# Designing a minibinder against a YwqK family antitoxin

Our target is a toxin-antitoxin system YwqK family antitoxin from Bacteroidia, possibly one domain of it.

Target sequence: MRQLFLIVMMLSLGALEIAAQEIKETDGLFYREGQVYTGPYVTHYPDGTLKMEMTLKKGKKNGQVRLYFENGTLNEIRSYRMNEMHGKWEVYNADRVLISEARYKKGLKHGAWIIRNERGNLLYELHYKKGAKTGTWRSYDEQGTLINEREYKDKM

Starting minibinder: MRRSSSSLSEEEREIEEMLLDLFEEIDDLMARSDGGEEDEETEEKKRSLRSRLYKLASYIKSSTFYYYYQYRLSLLRRMIDQFRRRSRS

Predicted starting complex, target first:
């Protein structure tokens, strides 16, 4: 009984690995055995550490996608709504410092885009509306002093 | 329009615009990449951005502005390099 249970468990683990390897992306959609896939999807670096994790709905990215550095620290958080860029997008360096924070709406930058140096100090405060530059754009030196402002008006 | 406590020269303003253009284009390219196979158009854009970054860095290194911009150049280079490593591994 225990030997049969262990064999079944090992076969089940092997089947799980095969199923993960069968998920393929074609033209922006994820499939498993020819069908659009709904569920979790993960990828790994060659050494087996987690590289990317996401949730798929009808073959499309929906919710957060997390990307990791090979050392296991968070690299990016991306937000999607059915493959469309949506919500907050963040980039971190390997020391867990937030480098970039942007917002997307309907696939386009919308709202603030904040860029920081490798120590987390503000470098740029930028603004977008429907993908176009808008509002007051500010630049800072490495000491946090405002060094430039530029006003953008909405464009077609 | 609110002015800063210090004004940039025309040359500094041009450098800031080139840096911002690079940040925007690299960020856009990174956001559209998910670590999968890249098509030729994407690979050509990576080469173009790397070339533009190196030209701008060379210009800044030959100027009096190097101390003010070296960390921005380093950040841009790291973003391109991380994007490249992520696409391959």
């Amino acid at each position: 009984m225990r030997q049969l249970f262990l064999i079944v468990m090992m076969l089940s683990l092997g089947a799980l690995e095969i199923a993960a390897q069968e998920i393929k992306e074609t033209d922006g959609l994820f499939y498993r055995e020819g069908q659009v896939y709904t569920g979790p999807y993960v990828t790994h670096y060659p050494d087996g550490t987690l590289k990317m994790e996401m949730t798929l709905k009808k073959g499309k990215k929906n919710g957060q996608v997390r990307l990791y550095f090979e050392n296991g620290t968070l690299n990016e958080i991306r937000s999607y709504r059915m493959n469309e860029m949506h919500g907050k997008w963040e980039v971190y360096n390997a020391d867990r410092v937030l480098i970039s924070e942007a917002r997307y709406k309907k696939g386009l930058k919308h709202g603030a885009w904040i860029i920081r140096n490798e120590r987390g100090n503000l470098l740029y405060e930028l603004h977008y509306k429907k993908g176009a530059k808008t509002g007051t754009w500010r630049s800072y030196d490495e000491q946090g002093t405002l060094i430039n402002e530029r006003e953008y008006k909405d464009k077609m | 329009m609110r002015r800063s406590s210090s004004s940039l020269s025309e040359e500094e303003r041009e450098i800031e615009e080139m840096l911002l253009d690079l940040f925007e284009e690299i960020d856009d390219l990174m956001a559209r990449s998910d670590g999968g196979e890249e098509d030729e158009e994407t690979e050509e854009k990576k080469r173009s951005l790397r070339s533009r970054l190196y030209k701008l860095a060379s210009y800044i290194k030959s100027s009096t502005f190097y101390y003010y911009y070296q960390y921005r150049l380093s950040l841009l280079r790291r973003m391109i390099d991380q994007f490249r490593r992520r696409s391959r591994s």

Every structure here is predicted, and every verdict on binding is computed from those modelled interfaces rather than measured.

## Trial 1: F23Y/D27W

Under F23Y/D27W, the binder's predicted affinity moves upward. Both positions lie in helix 1. F23 rests against the target's I115 and Y124; tyrosine keeps I115 and hydrogen-bonds to S100. D27 forms a salt bridge with the target's K109 and touches W113, whereas tryptophan spreads across W89, V91, A102 and W113 and hydrogen-bonds to Y104. The binder's D28 takes over the bridge to K109.

A few contacts lapse elsewhere, but covering this hydrophobic patch plausibly outweighs them. We cannot divide the credit between the substitutions, and both enter the baseline, our best design so far.

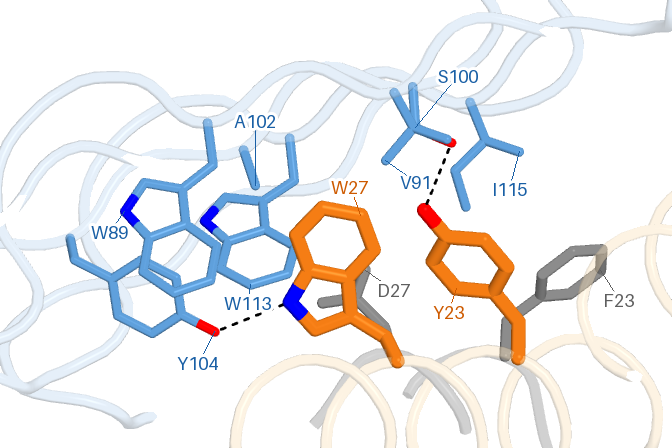
F23Y and D27W, with old side chains in gray, new ones in orange, and target residues including W89, S100, Y104 and W113 in blue. Each close-up shows one of several predicted models, with close polar atoms joined by dashes; the text counts only contacts that most of the models share.

## Trial 2: Y23T/R72W

With Y23T/R72W, the binder is predicted to rank far below the baseline. No reliable bound arrangement emerges, so we can only ask what was removed. Threonine in helix 1 is probably too short to reach the target's S100 and I115 as Y23 does. In helix 3, R72 lies along the target's L123 and Y124, hydrogen-bonding to Y124 and the backbone of Y140, and a bulky indole may fit poorly there. Either change could be responsible, and we keep neither.

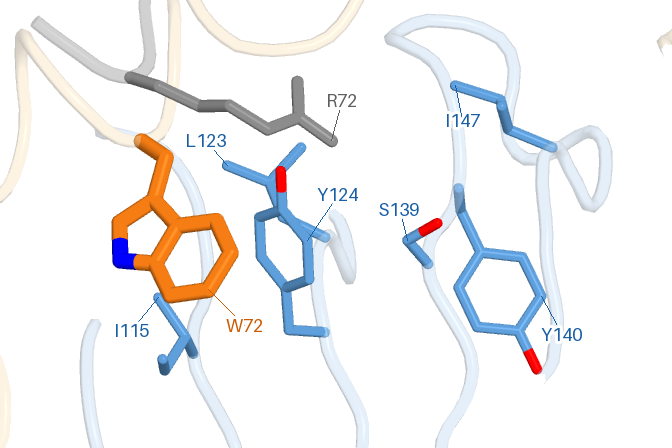
R72W, with target residues including L123, Y124 and Y140.

## Trial 3: E16L/L75A

In the presence of E16L/L75A, predicted binding appears diminished. E16, in helix 1, hydrogen-bonds to the target's Y124; leucine cannot, and leans toward I147 and N148 instead. L75, in helix 3, grazes target residues including I99 and I115, while alanine makes no lasting contact. The cost may come from the lost hydrogen bond, the thinner hydrophobic cover, or both. The baseline stands.

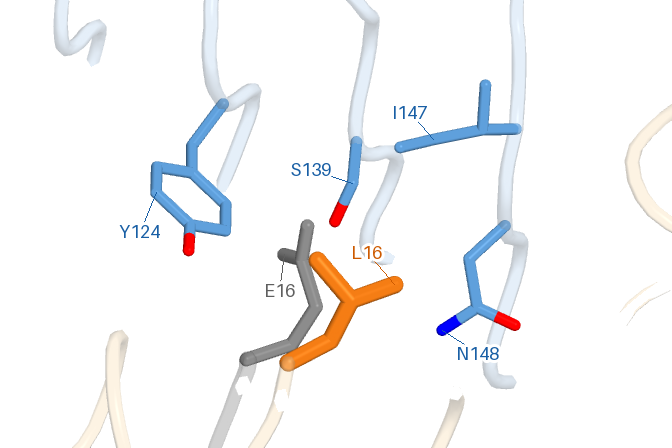
E16L, with the target's Y124, S139, I147 and N148.

## Trial 4: A31E/S89I

Under A31E/S89I, predicted affinity moves downward. A31, in helix 1, sits against the target's W89 and makes a backbone hydrogen bond to the target's R78. Glutamate reaches M85, W89 and Y104, hydrogen-bonding to the last, but the bond to R78 goes. At the binder's C-terminus, isoleucine gives up serine's hydrogen bond to the target's K51.

A charge may be unwelcome among those hydrophobic side chains, though this pair does not isolate the cause. We drop both.

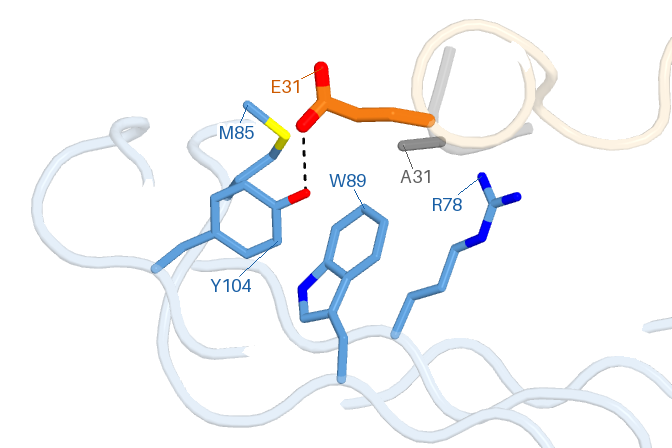
A31E, with the target's R78, M85, W89 and Y104.

## Trial 5: S5R/R72F

With S5R/R72F, the binder is predicted to rank alongside the baseline. In the N-terminal loop, S5 only skims the target, while arginine meets L146 and pairs its backbone with E149. F72 loses arginine's hydrogen bonds but lies against the target's I115, L123 and Y124. Meanwhile, the binder's E16 gains hydrogen bonds and E17 loses its salt bridge to the target's R150.

Gains and losses may cancel. So arginine is not indispensable at 72, at least in this pairing, but we keep the baseline.

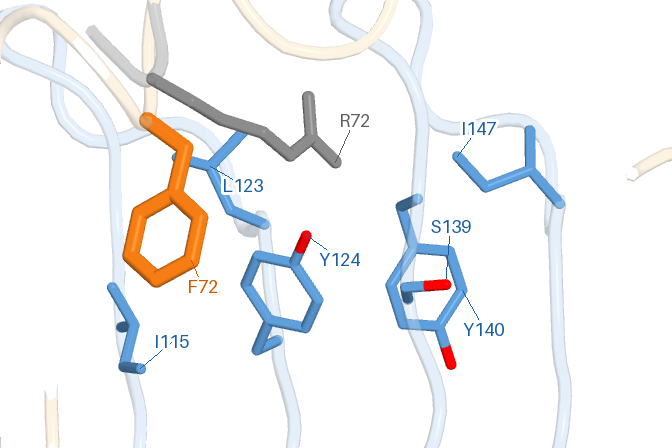
R72F, with target residues including I115, L123 and Y124.

## Trial 6: R78T

In the presence of R78T, predicted binding appears enhanced. This is the binder's R78, in helix 3, which forms a salt bridge with the target's E118. Threonine stays against E118 and hydrogen-bonds to it, and the binder's S74 now does so too. In helix 1, E16 regains a hydrogen bond to the target's S139, and M30 meets E76.

Why might losing a salt bridge help? A shorter, less flexible side chain may let the helices seat better. This gain belongs to one substitution, and R78T joins the baseline.

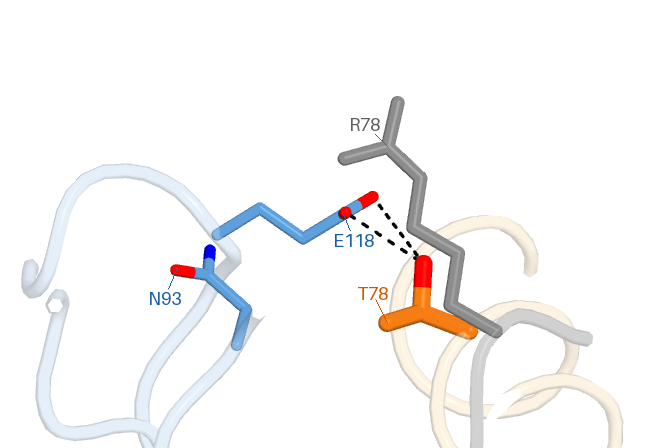
R78T, with the target's N93 and E118.

## Trial 7: R2P

Under R2P, predicted affinity does not move appreciably. Near the binder's N-terminus, arginine brushes the target's Q143 and T145, and proline brushes D141 and Q143. Such glancing contacts probably contribute little either way. R2 stays.

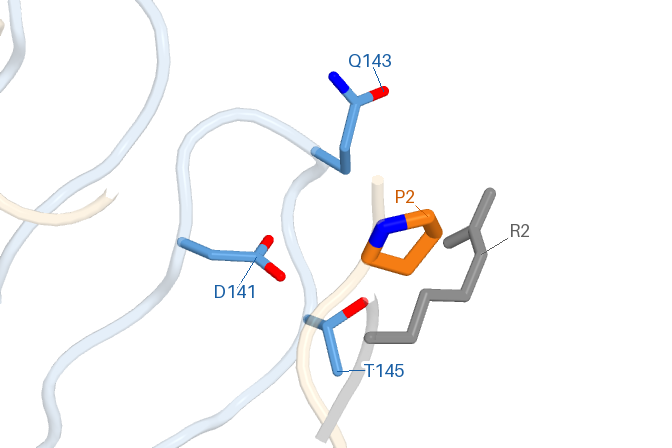
R2P, with the target's D141, Q143 and T145.

## Trial 8: Y68I

With Y68I, the binder is expected to rank level with the baseline. Y68, in helix 3, has no persistent contact, and isoleucine only just reaches the target's I147. The binder's R72 adds a hydrogen bond to the target's S139, with no evident benefit. We retain tyrosine.

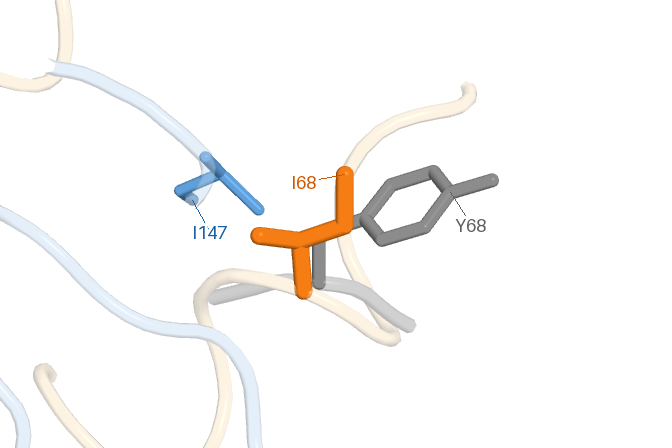
Y68I, with the target's I147.

## Trial 9: R2P/L75V

In the presence of R2P/L75V, predicted binding appears unaffected. Proline loses arginine's faint contacts, while valine rests on the target's I99 just as leucine does. The binder's Y23 gains the target's W113 and L126, and L8 leaves I147. A smaller branched side chain seems sufficient at 75, but neither change is adopted.

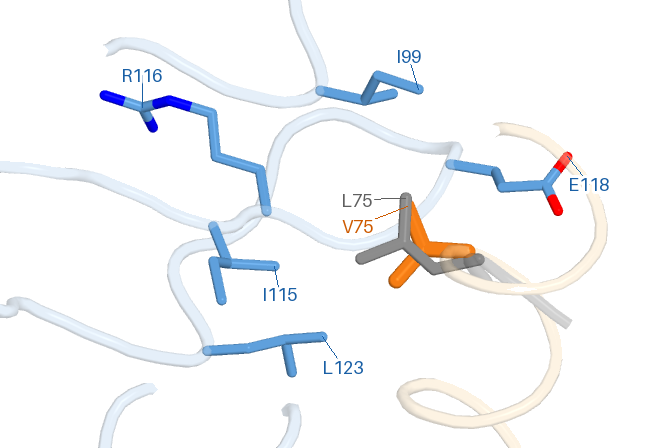
L75V, with target residues including I99, I115 and L123.

## Trial 10: R3T

Under R3T, predicted affinity holds about steady. R3, in the N-terminal loop, grazes the target's T145 and L146, and threonine makes no regular contact. The binder's M30 also leaves the target's E76, suggesting that this contact matters little. The baseline is unchanged.

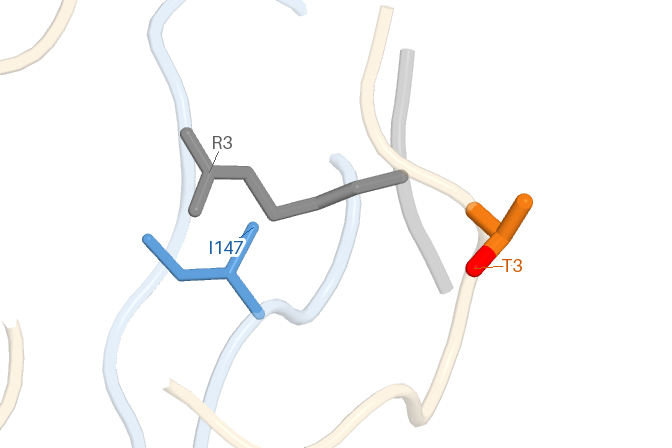
R3T, with the target's I147.

## Trial 11: Y71D

With Y71D, the binder likely ranks alongside the baseline in predicted binding. Y71, in helix 3, leans on the target's E142. Aspartate instead hydrogen-bonds to N117 and forms a salt bridge with R119, while the binder's R86 loses a backbone hydrogen bond to the target's K51. The new polar contacts may merely repay what is lost, including the cost of shedding water. Y71 remains.

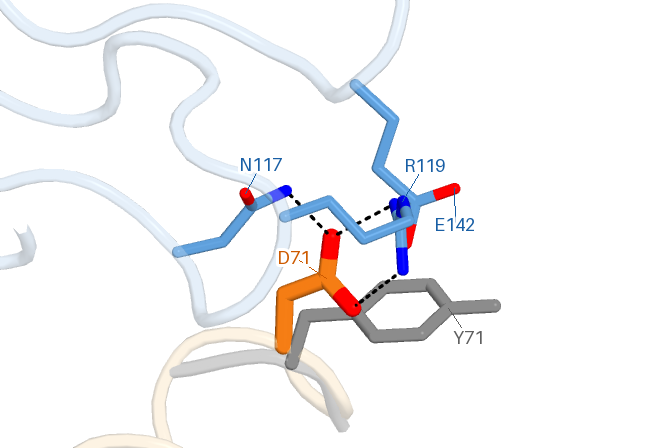
Y71D, with the target's N117, R119 and E142.

## Trial 12: R2L

In the presence of R2L, modelled binding looks much the same. Leucine gives up arginine's light touch on the target's Q143 and T145 and finds no lasting partner. As with proline, this loop position seems to have little use for its charge. We leave it alone.

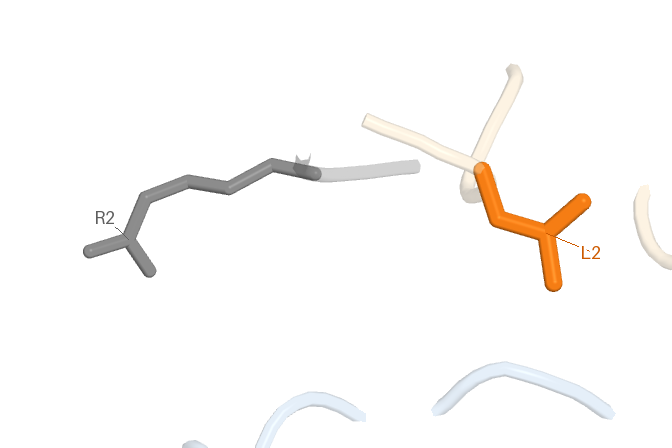
R2L, with the old binder overlaid on the new pose and no target residue near enough to draw.

## Trial 13: S89A

Under S89A, predicted affinity stays essentially where it is. In the current baseline, the terminal serine only skims the target's P46; alanine settles against Y45. The hydroxyl therefore seems dispensable here, but the new contact earns nothing clear, so serine stays.

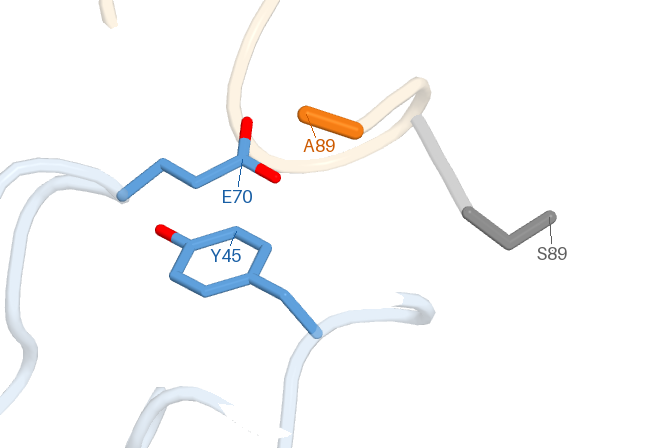
S89A, with the old binder overlaid on the new pose, beside the target's Y45 and E70.

## Trial 14: S7T

With S7T, the binder is predicted to rank about even with the baseline. S7, in the N-terminal loop, has no stable partner, whereas threonine hydrogen-bonds to the backbone of the target's I147. Pinning down a flexible segment may cost as much as the bonding returns. We do not carry it forward.

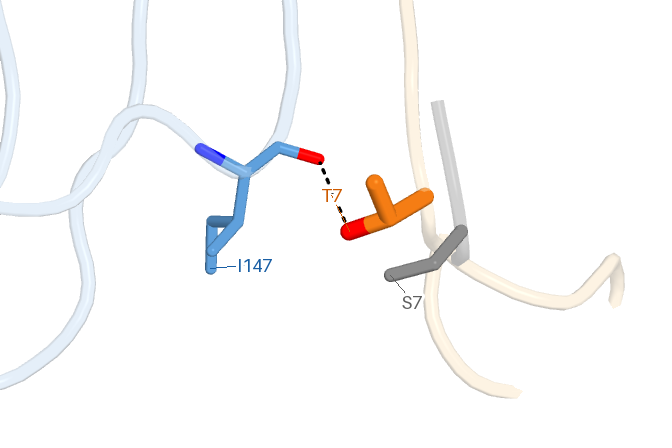
S7T, with the target's I147.

## Trial 15: R3T/L75V

In the presence of R3T/L75V, predicted binding appears unchanged. Threonine again loses arginine's slight contacts, and valine holds the target's I99 while adding N117. The binder's Y23 once more gains the target's W113 and L126 as L8 leaves I147. These shifts accompany both valine designs without a clear advantage, and the baseline stands.

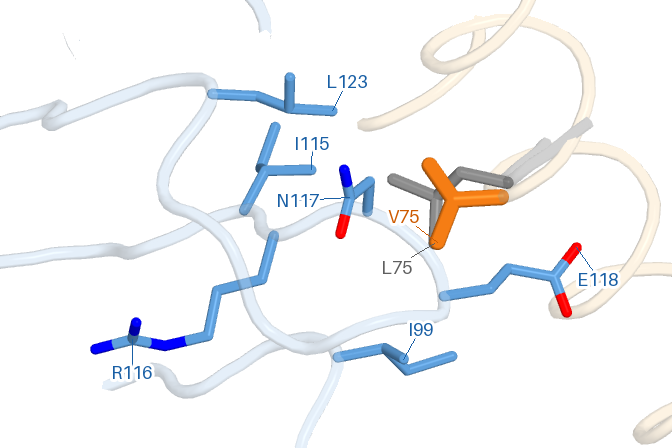
L75V, with target residues including I99, N117 and E118.

## Trial 16: S5K

Under S5K, predicted affinity shows no real movement. In this baseline, S5 touches the target's L146. Lysine lets go, while the neighboring S6 hydrogen-bonds to the target's N148. The loop seems to exchange one minor contact for another, and we keep serine.

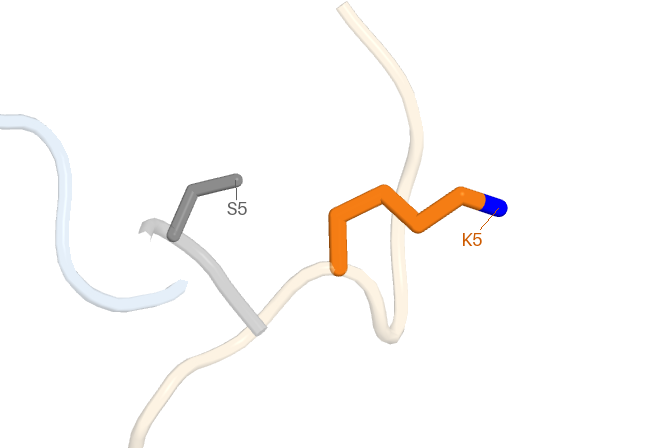
S5K, with the old binder overlaid on the new pose and no target residue within drawing range.

## Trial 17: R3L

With R3L, the binder is expected to rank beside the baseline. Like threonine, leucine loses arginine's glancing contact with the target's T145 and L146. The binder's Q82 picks up the target's N93 and L8 leaves I147, to no clear net effect. R3 stays.

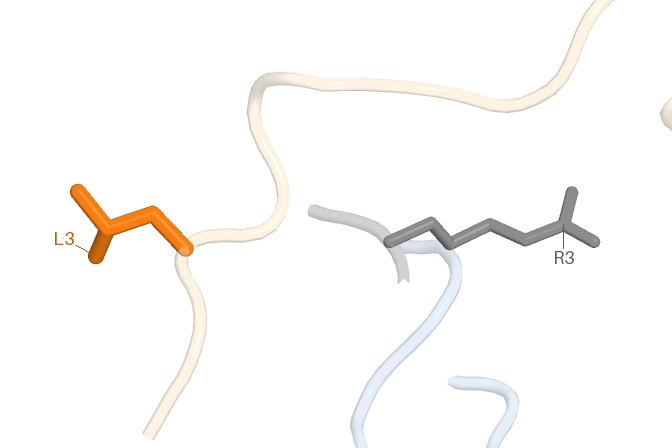
R3L, with the old binder overlaid on the new pose and no target residue close enough to show.

## What this target wants from a binder

The best design carries F23Y/D27W/R78T. It is predicted to bind far better than the starting design, with a confidently modelled interface.

Final sequence: MRRSSSSLSEEEREIEEMLLDLYEEIWDLMARSDGGEEDEETEEKKRSLRSRLYKLASYIKSSTFYYYYQYRLSLLRTMIDQFRRRSRS

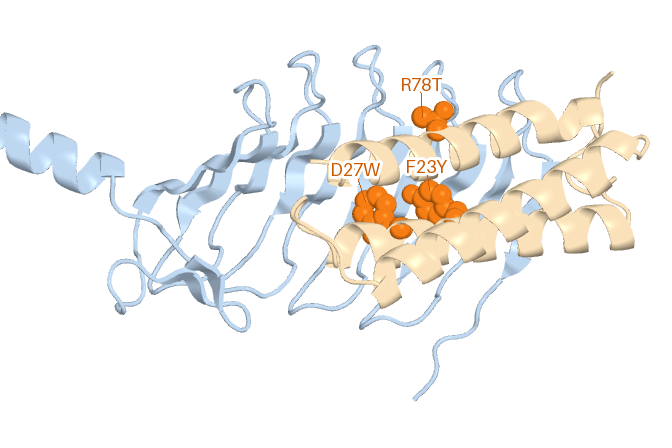
The final complex, with the target in pale blue, the binder in pale orange, and side chains that differ from the start as orange spheres.

The predictions favor a helix 1 that covers the target's exposed strands with aromatics able to hydrogen-bond: Y23 by S100 and I115, and W27 across W89, V91, A102 and W113, reaching Y104. These were favored as a pair. Around them, the model places the binder's L20 against the target's Y124, L126 and W137, with acidic E16, E24 and D28 engaging S139, K133 and K109 respectively.

On helix 3, the predictions favor short, polar threonine over arginine at 78, facing the target's E118. Leucine or valine serves at 75 against I99. Position 72 lies along the target's L123 and Y124, where arginine fits and phenylalanine is tolerated in the one pairing tried.

The predictions disfavor Y23T/R72W most strongly, and also E16L/L75A and A31E/S89I. Since these come in pairs, our caution is an inference: avoid shrinking 23, putting tryptophan at 72, removing the acid at 16, cutting 75 back to alanine, or crowding a charge into 31. Single substitutions in the N-terminal loop, and Y68I, Y71D and S89A, leave predicted binding about the same, even when they add contacts.